Biochemist: The target is a PaaI family thioesterase, with this sequence: MYNFGFSVQPVRVLLPYREELVRDIRRSRWHGGVIDLIMDSVGGMVGIANFNSKEYKSATIDLRIHYLQGVKAFDLIVEGNLVHLGNRLMVTSMQAFQEGQLVAEGKVVYNIIKSKS

The starting design is a 71-residue minibinder: DRELLLYLERRAQASKDGDIEAEIDPDDPNVVRFRFGDGEAIVYMRGNQLFIILKGKPEKIARFLQILKSQ

Predicted starting complex, target first:
């Protein structure tokens, strides 16, 4: 059941500041899609990190993100943690920080898919 | 073990676009460096934690992460 012997978490990602990120995030949730994509990707990396097979694949089933503060012109740190890893389902939690402040938080649910192509 | 890092390296190299170069750090086998155009990712493990430093333009970072996530 546990291929690595230990869970790999957190997955911690540092994204250095870019002016395009600040402009996208200021007031628009749709232009904040960069943050959505990053959190979804970090959640996927939590899955990859905890699955030792080269045939790991996942598909996002549900993504929920709560923006707690406006994202500012600073580096962004996203941390992902494993909430649940089953045979067919994975749930991760993500938290985004700027200057030590929590600016966004989310959960992503993934379907775990064995290679079938 | 380094199986996770090797998996990430192979997944990045399987990209048909040819934009992603991956290299295991010659001084530290627990560090993998990725380059994607003018972007870079440094991926390493410390204990049970995975660390990723992503640098680049947003669209390049997004494409890199998409390649690692999907397939």

How does it sit on the target?

Structural biologist: None of these binders has been made or assayed, so every structure and binding effect here is a prediction. The binder's fourth strand pairs with the target, with L50, I52 and L54 making backbone hydrogen bonds along target P10, R12 and L14. Its second helix lays P58, I61, A62, L65 and L68 over a mostly nonpolar surface, while K69 forms a salt bridge with target D40. From the first helix, L4, Y7 and L8 reach target A49, I48 and M45, respectively. Each trial is compared with the best design so far, the reference, beginning with this one.

Biochemist: What happens in trial 1, with the binder swaps E3F/A62G/Q71H?

Structural biologist: The variant is expected to bind about as well as the reference. F3 finds target N52, where glutamate has no lasting partner, but G62 gives up most of alanine's contact with target L37. H71, like glutamine, only grazes target K57. Gain and loss may cancel, and the reference stays.

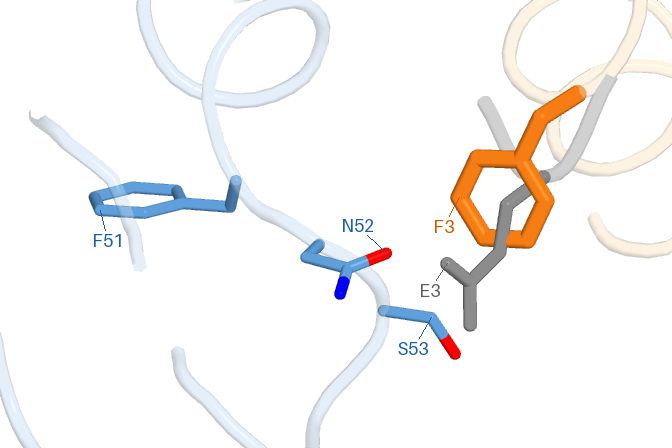
E3F near target F51, N52 and S53, with the old side chain in gray, the new one in orange and target residues in blue. In every panel, a dashed line is a polar contact in that particular model; the discussion ignores those that don't recur across predictions.

Biochemist: And K55R/L68M in trial 2?

Structural biologist: Predicted binding is essentially unchanged, so neither swap is kept. Both preserve the chemistry: R55 still lies against target P16, and M68 takes over leucine's contact with target M45. The arginine also sits near the positive charge of target R18, with no evident net penalty.

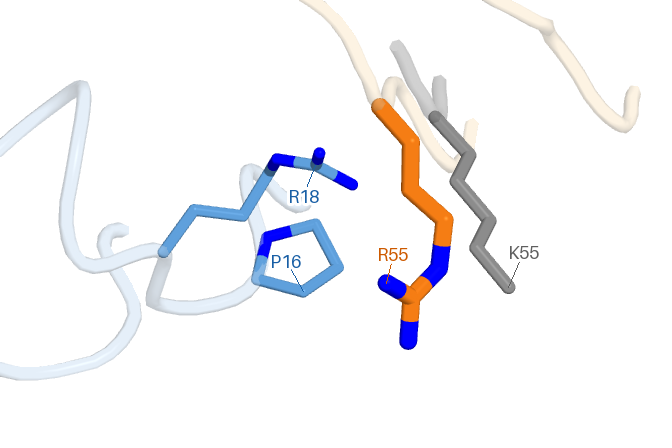
K55R beside target P16 and R18.

Biochemist: Trial 3 puts L50R/F51H into the fourth strand. What follows?

Structural biologist: This is expected to be a much weaker binder, and it is dropped. In the reference, L50 rests against target V11 and F51 against target R12. The variant cannot be placed reliably, so its contacts are unknown. Burying a charge beside target V11 is a plausible cause, though the histidine may contribute.

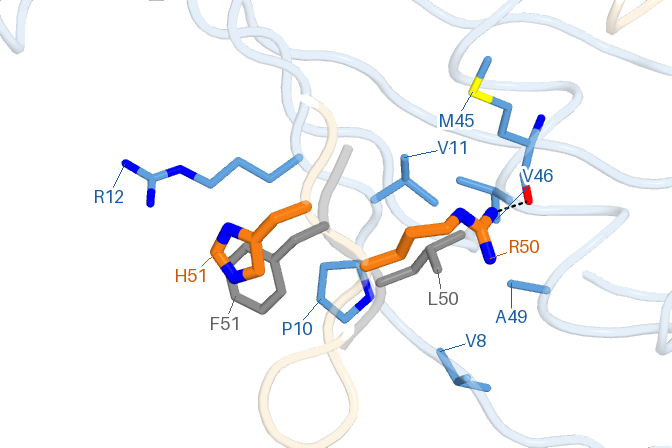
L50R/F51H among target P10, V11, R12 and M45.

Biochemist: What about trial 4, L8I/F51D/G56W?

Structural biologist: It is expected to be neither a stronger nor a weaker binder. I8 loses leucine's contact with target M45, D51 largely lets go of target R12, and W56 only brushes target R18, as glycine does. The surrendered contacts appear to matter little, and the reference stands.

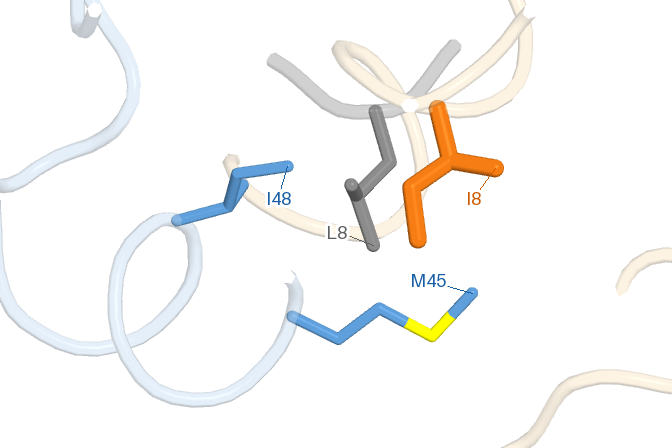
L8I with target M45 and I48.

Biochemist: Trial 5 reverses a charge with K55E. How does that fare?

Structural biologist: Modelled binding stays level, and the swap is not adopted. E55 keeps the contact with target P16 and adds a salt bridge to target R18. That pair may do little more than repay the cost of pulling water away from two charges.

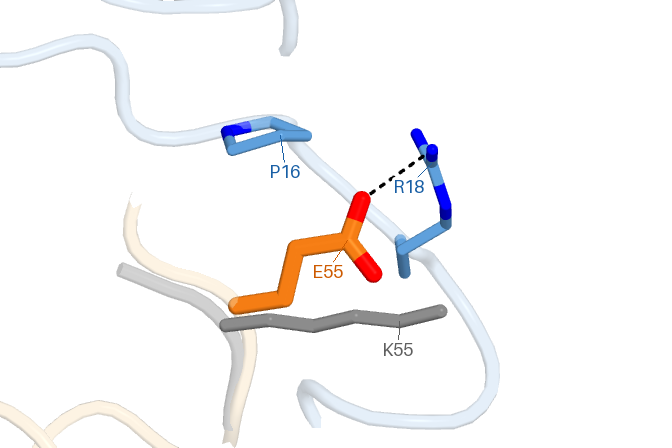
K55E next to target P16 and R18.

Biochemist: And Y7F, in the first helix, for trial 6?

Structural biologist: No real change in binding is predicted, so tyrosine remains. Either ring meets target I48, while its other partner shifts from target K54 to S53. The hydroxyl seems dispensable in this design.

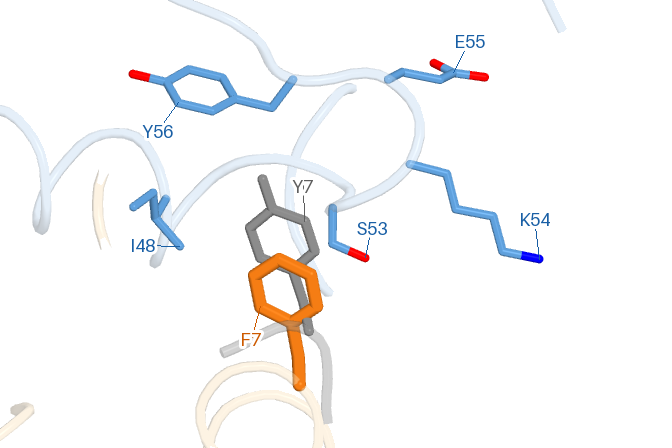
Y7F alongside target I48, S53 and K54.

Biochemist: Trial 7 combines E3D/I53L/L54R. What is the result?

Structural biologist: The combination is expected to be a weaker binder and is set aside. In the reference, E3 has no stable partner, I53 skims target L14, and the L54 side chain meets target V13. The variant has no dependable placement. I suspect the arginine, which brings a long, charged chain to a nonpolar spot, but three swaps arrive together.

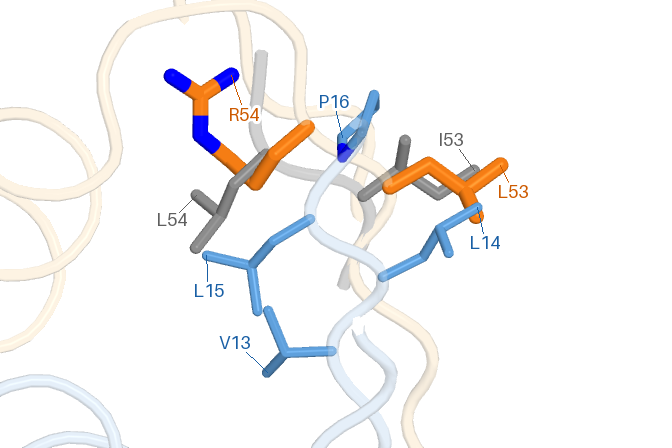
I53L/L54R with target V13, L14, L15 and P16.

Biochemist: How does trial 8, I52V/L54K, compare?

Structural biologist: A much weaker binder is expected, so the reference holds. Binder I52 and L54 both touch target V13 and hydrogen-bond to that strand, whereas the variant's position is uncertain. A positive charge at 54 is common to this trial and the previous one, which suggests that it disturbs the pairing.

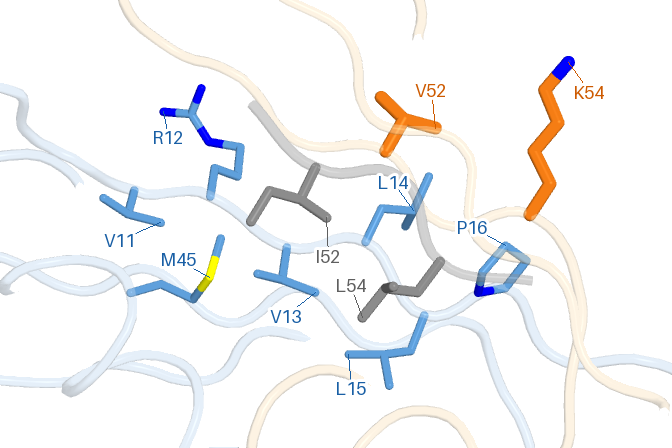
I52V/L54K along target V11 through P16, with M45.

Biochemist: What does L8F do alone in trial 9?

Structural biologist: It is expected to give an equally good binder, and is not retained. Leucine touches target M45, while phenylalanine touches target I48 instead. That looks like an even trade of nonpolar contacts.

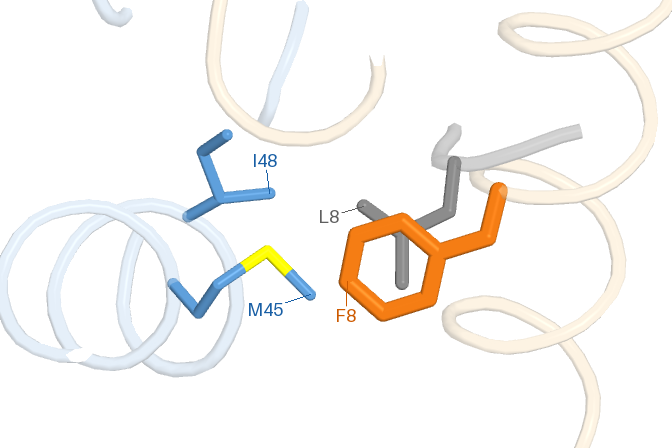
L8F near target M45 and I48.

Biochemist: And L8F/L50K in trial 10?

Structural biologist: That design is expected to be a far weaker binder and is discarded. It settles into no trustworthy arrangement. Since L8F alone is neutral, the evidence points to L50K. Leucine there covers target V11 beside the backbone hydrogen bonds, and lysine, like arginine earlier, probably cannot shed its water cheaply enough to fit.

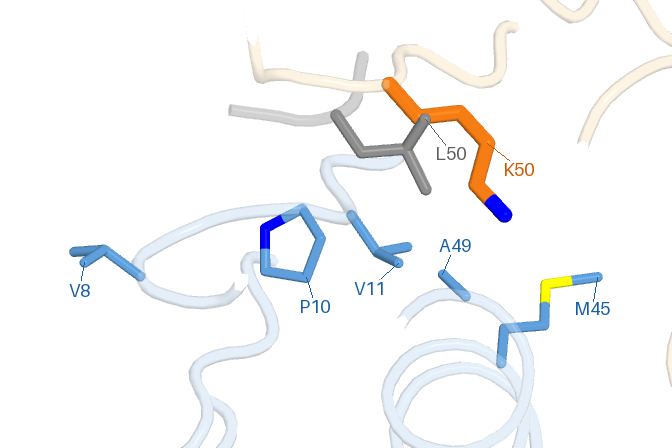
L50K amid target V8, V11, M45 and A49.

Biochemist: Trial 11 pairs E3D/I52V. What comes of it?

Structural biologist: Computed binding matches the reference, which stays. Position 3 still lacks a regular partner, and V52 preserves both the contact with target V13 and the backbone bonds to target R12 and L14. Tolerance of these swaps strengthens the case against the charge at binder position 54 in trials 7 and 8.

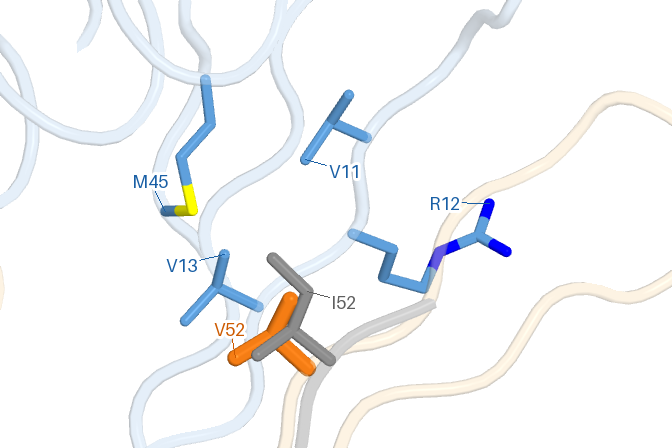
I52V with target V11, R12, V13 and M45.

Biochemist: What about I53W/A62V in trial 12?

Structural biologist: It is expected to be a comparable binder, so neither swap carries forward. W53 lies against target L14 and P16 more fully than isoleucine does, but binder K55 loses its contact with that proline. V62 meets target L37 just as alanine does. Contact may be mostly redistributed.

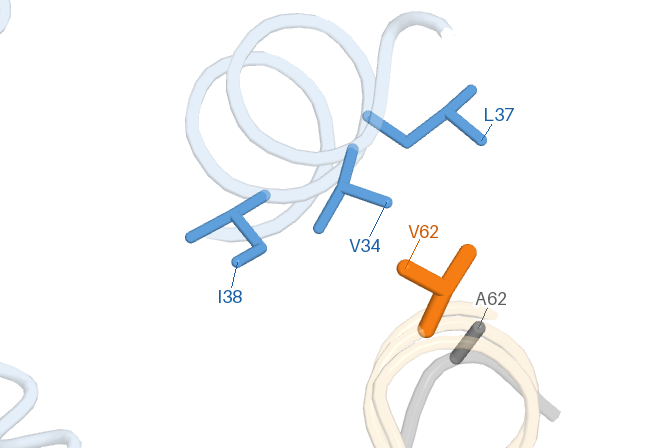
A62V facing target V34, L37 and I38.

Biochemist: Trial 13 changes the third and fourth strands with M45W/Q49Y/F51E. How does it do?

Structural biologist: Predicted affinity hardly moves, and the reference is unchanged. Binder W45 and Y49 keep their predecessors' partners, target V8 and P10, so the large rings find nothing new. E51 makes only glancing contact with target R12 despite the opposite charge, again suggesting that binder F51 is expendable.

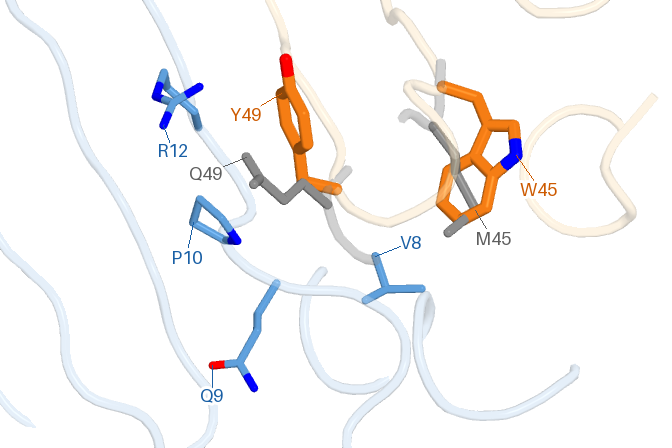
M45W/Q49Y around target V8, Q9, P10 and R12.

Biochemist: And trial 14, with P58I/K69V in the second helix?

Structural biologist: This is expected to be a stronger binder, and it becomes the reference. Proline reaches target L21, whereas I58 also reaches target D24 and V34. V69 gives up the salt bridge to target D40 and nestles against target S41, G44, M45 and I48. Glycine's lack of a side chain probably leaves a hollow that suits valine. Broader nonpolar contact at both ends of the helix could explain the gain, but neither swap can be credited separately.

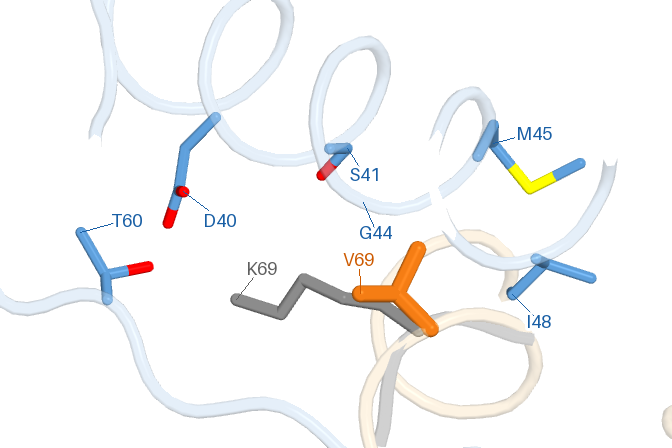
K69V with target D40, S41, G44, M45 and I48.

Biochemist: Trial 15 adds L4I/I52R/L68F to that. What happens?

Structural biologist: The result is expected to be a much weaker binder, and none of the swaps is kept. In the reference, L4 touches target V8 and A49, I52 touches target V13, and L68 touches target M45. No reliable binding mode emerges for the variant. Arginine in the middle of the paired strand is the likeliest culprit, though the other swaps may also fit poorly.

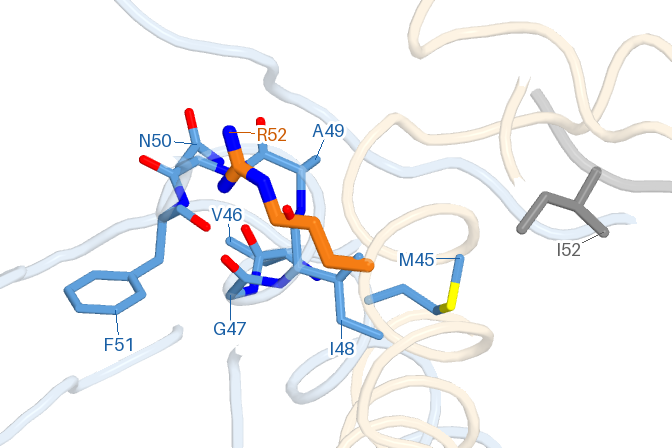
I52R, with the variant laid onto the earlier design's pose, shown with target M45 through F51.

Biochemist: What about A62Y by itself in trial 16?

Structural biologist: With tyrosine, the design is expected to be a stronger binder, and it takes over as the reference. Both residues contact target L37, so a new partner does not explain it. The ring may cover that leucine more fully than glycine, alanine or valine can, although the glycine and valine swaps come with other changes on an earlier reference.

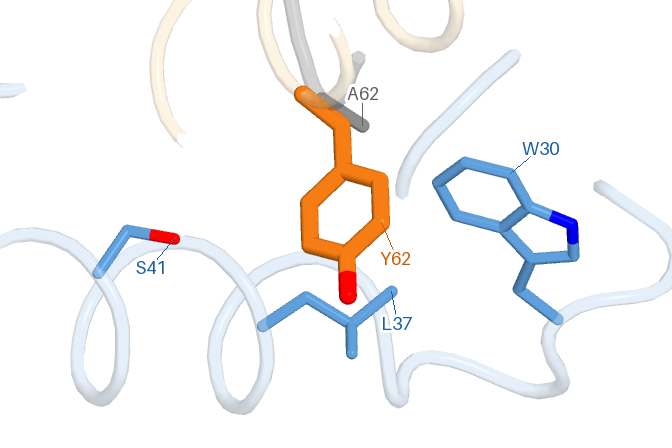
A62Y beside target W30, L37 and S41.

Biochemist: Trial 17 brings R2N/F51D/L54A. How does that come out?

Structural biologist: It is expected to be a stronger binder, and all three swaps enter the reference. Position 2 has no persistent target contact either way, and D51 largely releases target R12. A54 loses the side-chain contact with target V13 but keeps its backbone bond to target L14, while binder I61 gains contact with target L15. A smaller residue at 54 might let the helix settle closer, though its share is not isolated. The earlier trouble there looks more like a cost of long, charged chains than of losing leucine.

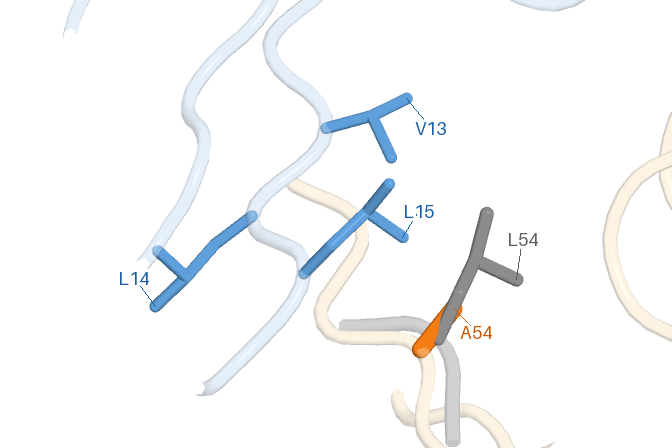
L54A next to target V13, L14 and L15.

Biochemist: And L4E/G56P in trial 18?

Structural biologist: Together they are expected to make a far weaker binder, so the reference stays. L4 sits among target F4, V8 and A49, and loop residue G56 only brushes target R18. The variant's placement is too uncertain to read. Glutamate would put a charge in a nonpolar cluster, and proline would restrict the loop after the pairing strand, so either could be responsible.

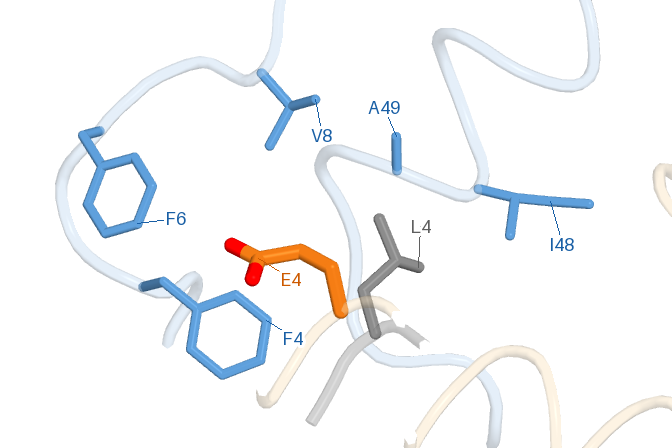
L4E among target F4, F6, V8 and A49.

Biochemist: What does D51P do in trial 19?

Structural biologist: It is expected to yield a weaker binder, and aspartate is retained. D51 scarcely meets target R12, while P51 contacts target P10. Elsewhere, binder Q49 gains target Q9, I53 loses target P16, and I58 exchanges target V34 for I38. Proline lacks an amide hydrogen and constrains the backbone, so it may distort a strand that accommodates phenylalanine, aspartate or glutamate here.

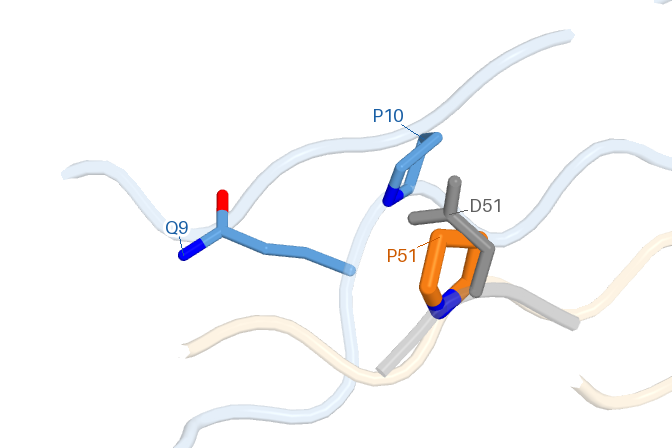
D51P near target Q9 and P10, with the old binder laid onto the new pose.

Biochemist: Which design is best overall?

Structural biologist: The one from trial 17, carrying R2N/F51D/L54A/P58I/A62Y/K69V. It is expected to be a much stronger binder than the starting design, and its interface is modelled with confidence. Its sequence is: DNELLLYLERRAQASKDGDIEAEIDPDDPNVVRFRFGDGEAIVYMRGNQLDIIAKGKIEKIYRFLQILVSQ

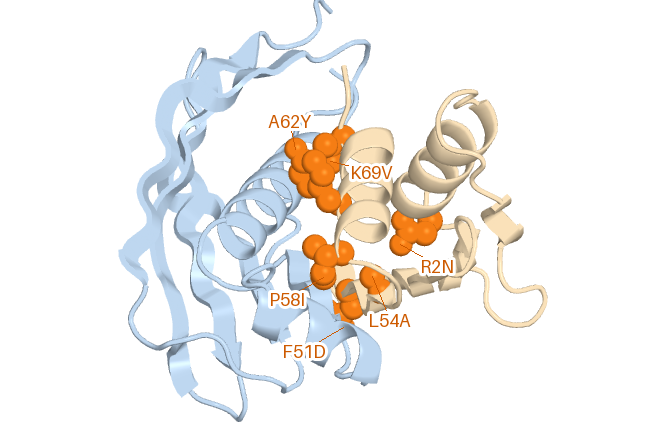
The whole final complex, with the target in pale blue, the binder in pale orange and side chains that differ from the start as orange spheres.

Biochemist: So what does this target want from a binder?

Structural biologist: The predictions favor a strand that pairs with the backbone of target P10, R12 and L14. On the binder, that means leucine at 50 against target V11, isoleucine or valine at 52 against target V13, and an uncharged residue at 54, where alanine suffices.

They also favor a second helix with broad nonpolar contact: isoleucine at 58 by target L21, W30 and V34, tyrosine at 62 over target L37, and valine at 69 by target G44, M45 and I48. Only the tyrosine's benefit is shown in isolation. In the first helix, L4 and Y7 complete the interface around target F4, I48 and A49.

Extra bulk at binder positions 8, 45, 49 and 53, or a salt bridge from 55, brings no predicted gain in the combinations tried. Avoid lysine or arginine at 50, 52 and 54, proline at 51 and, less certainly, a charge at 4 or proline at 56.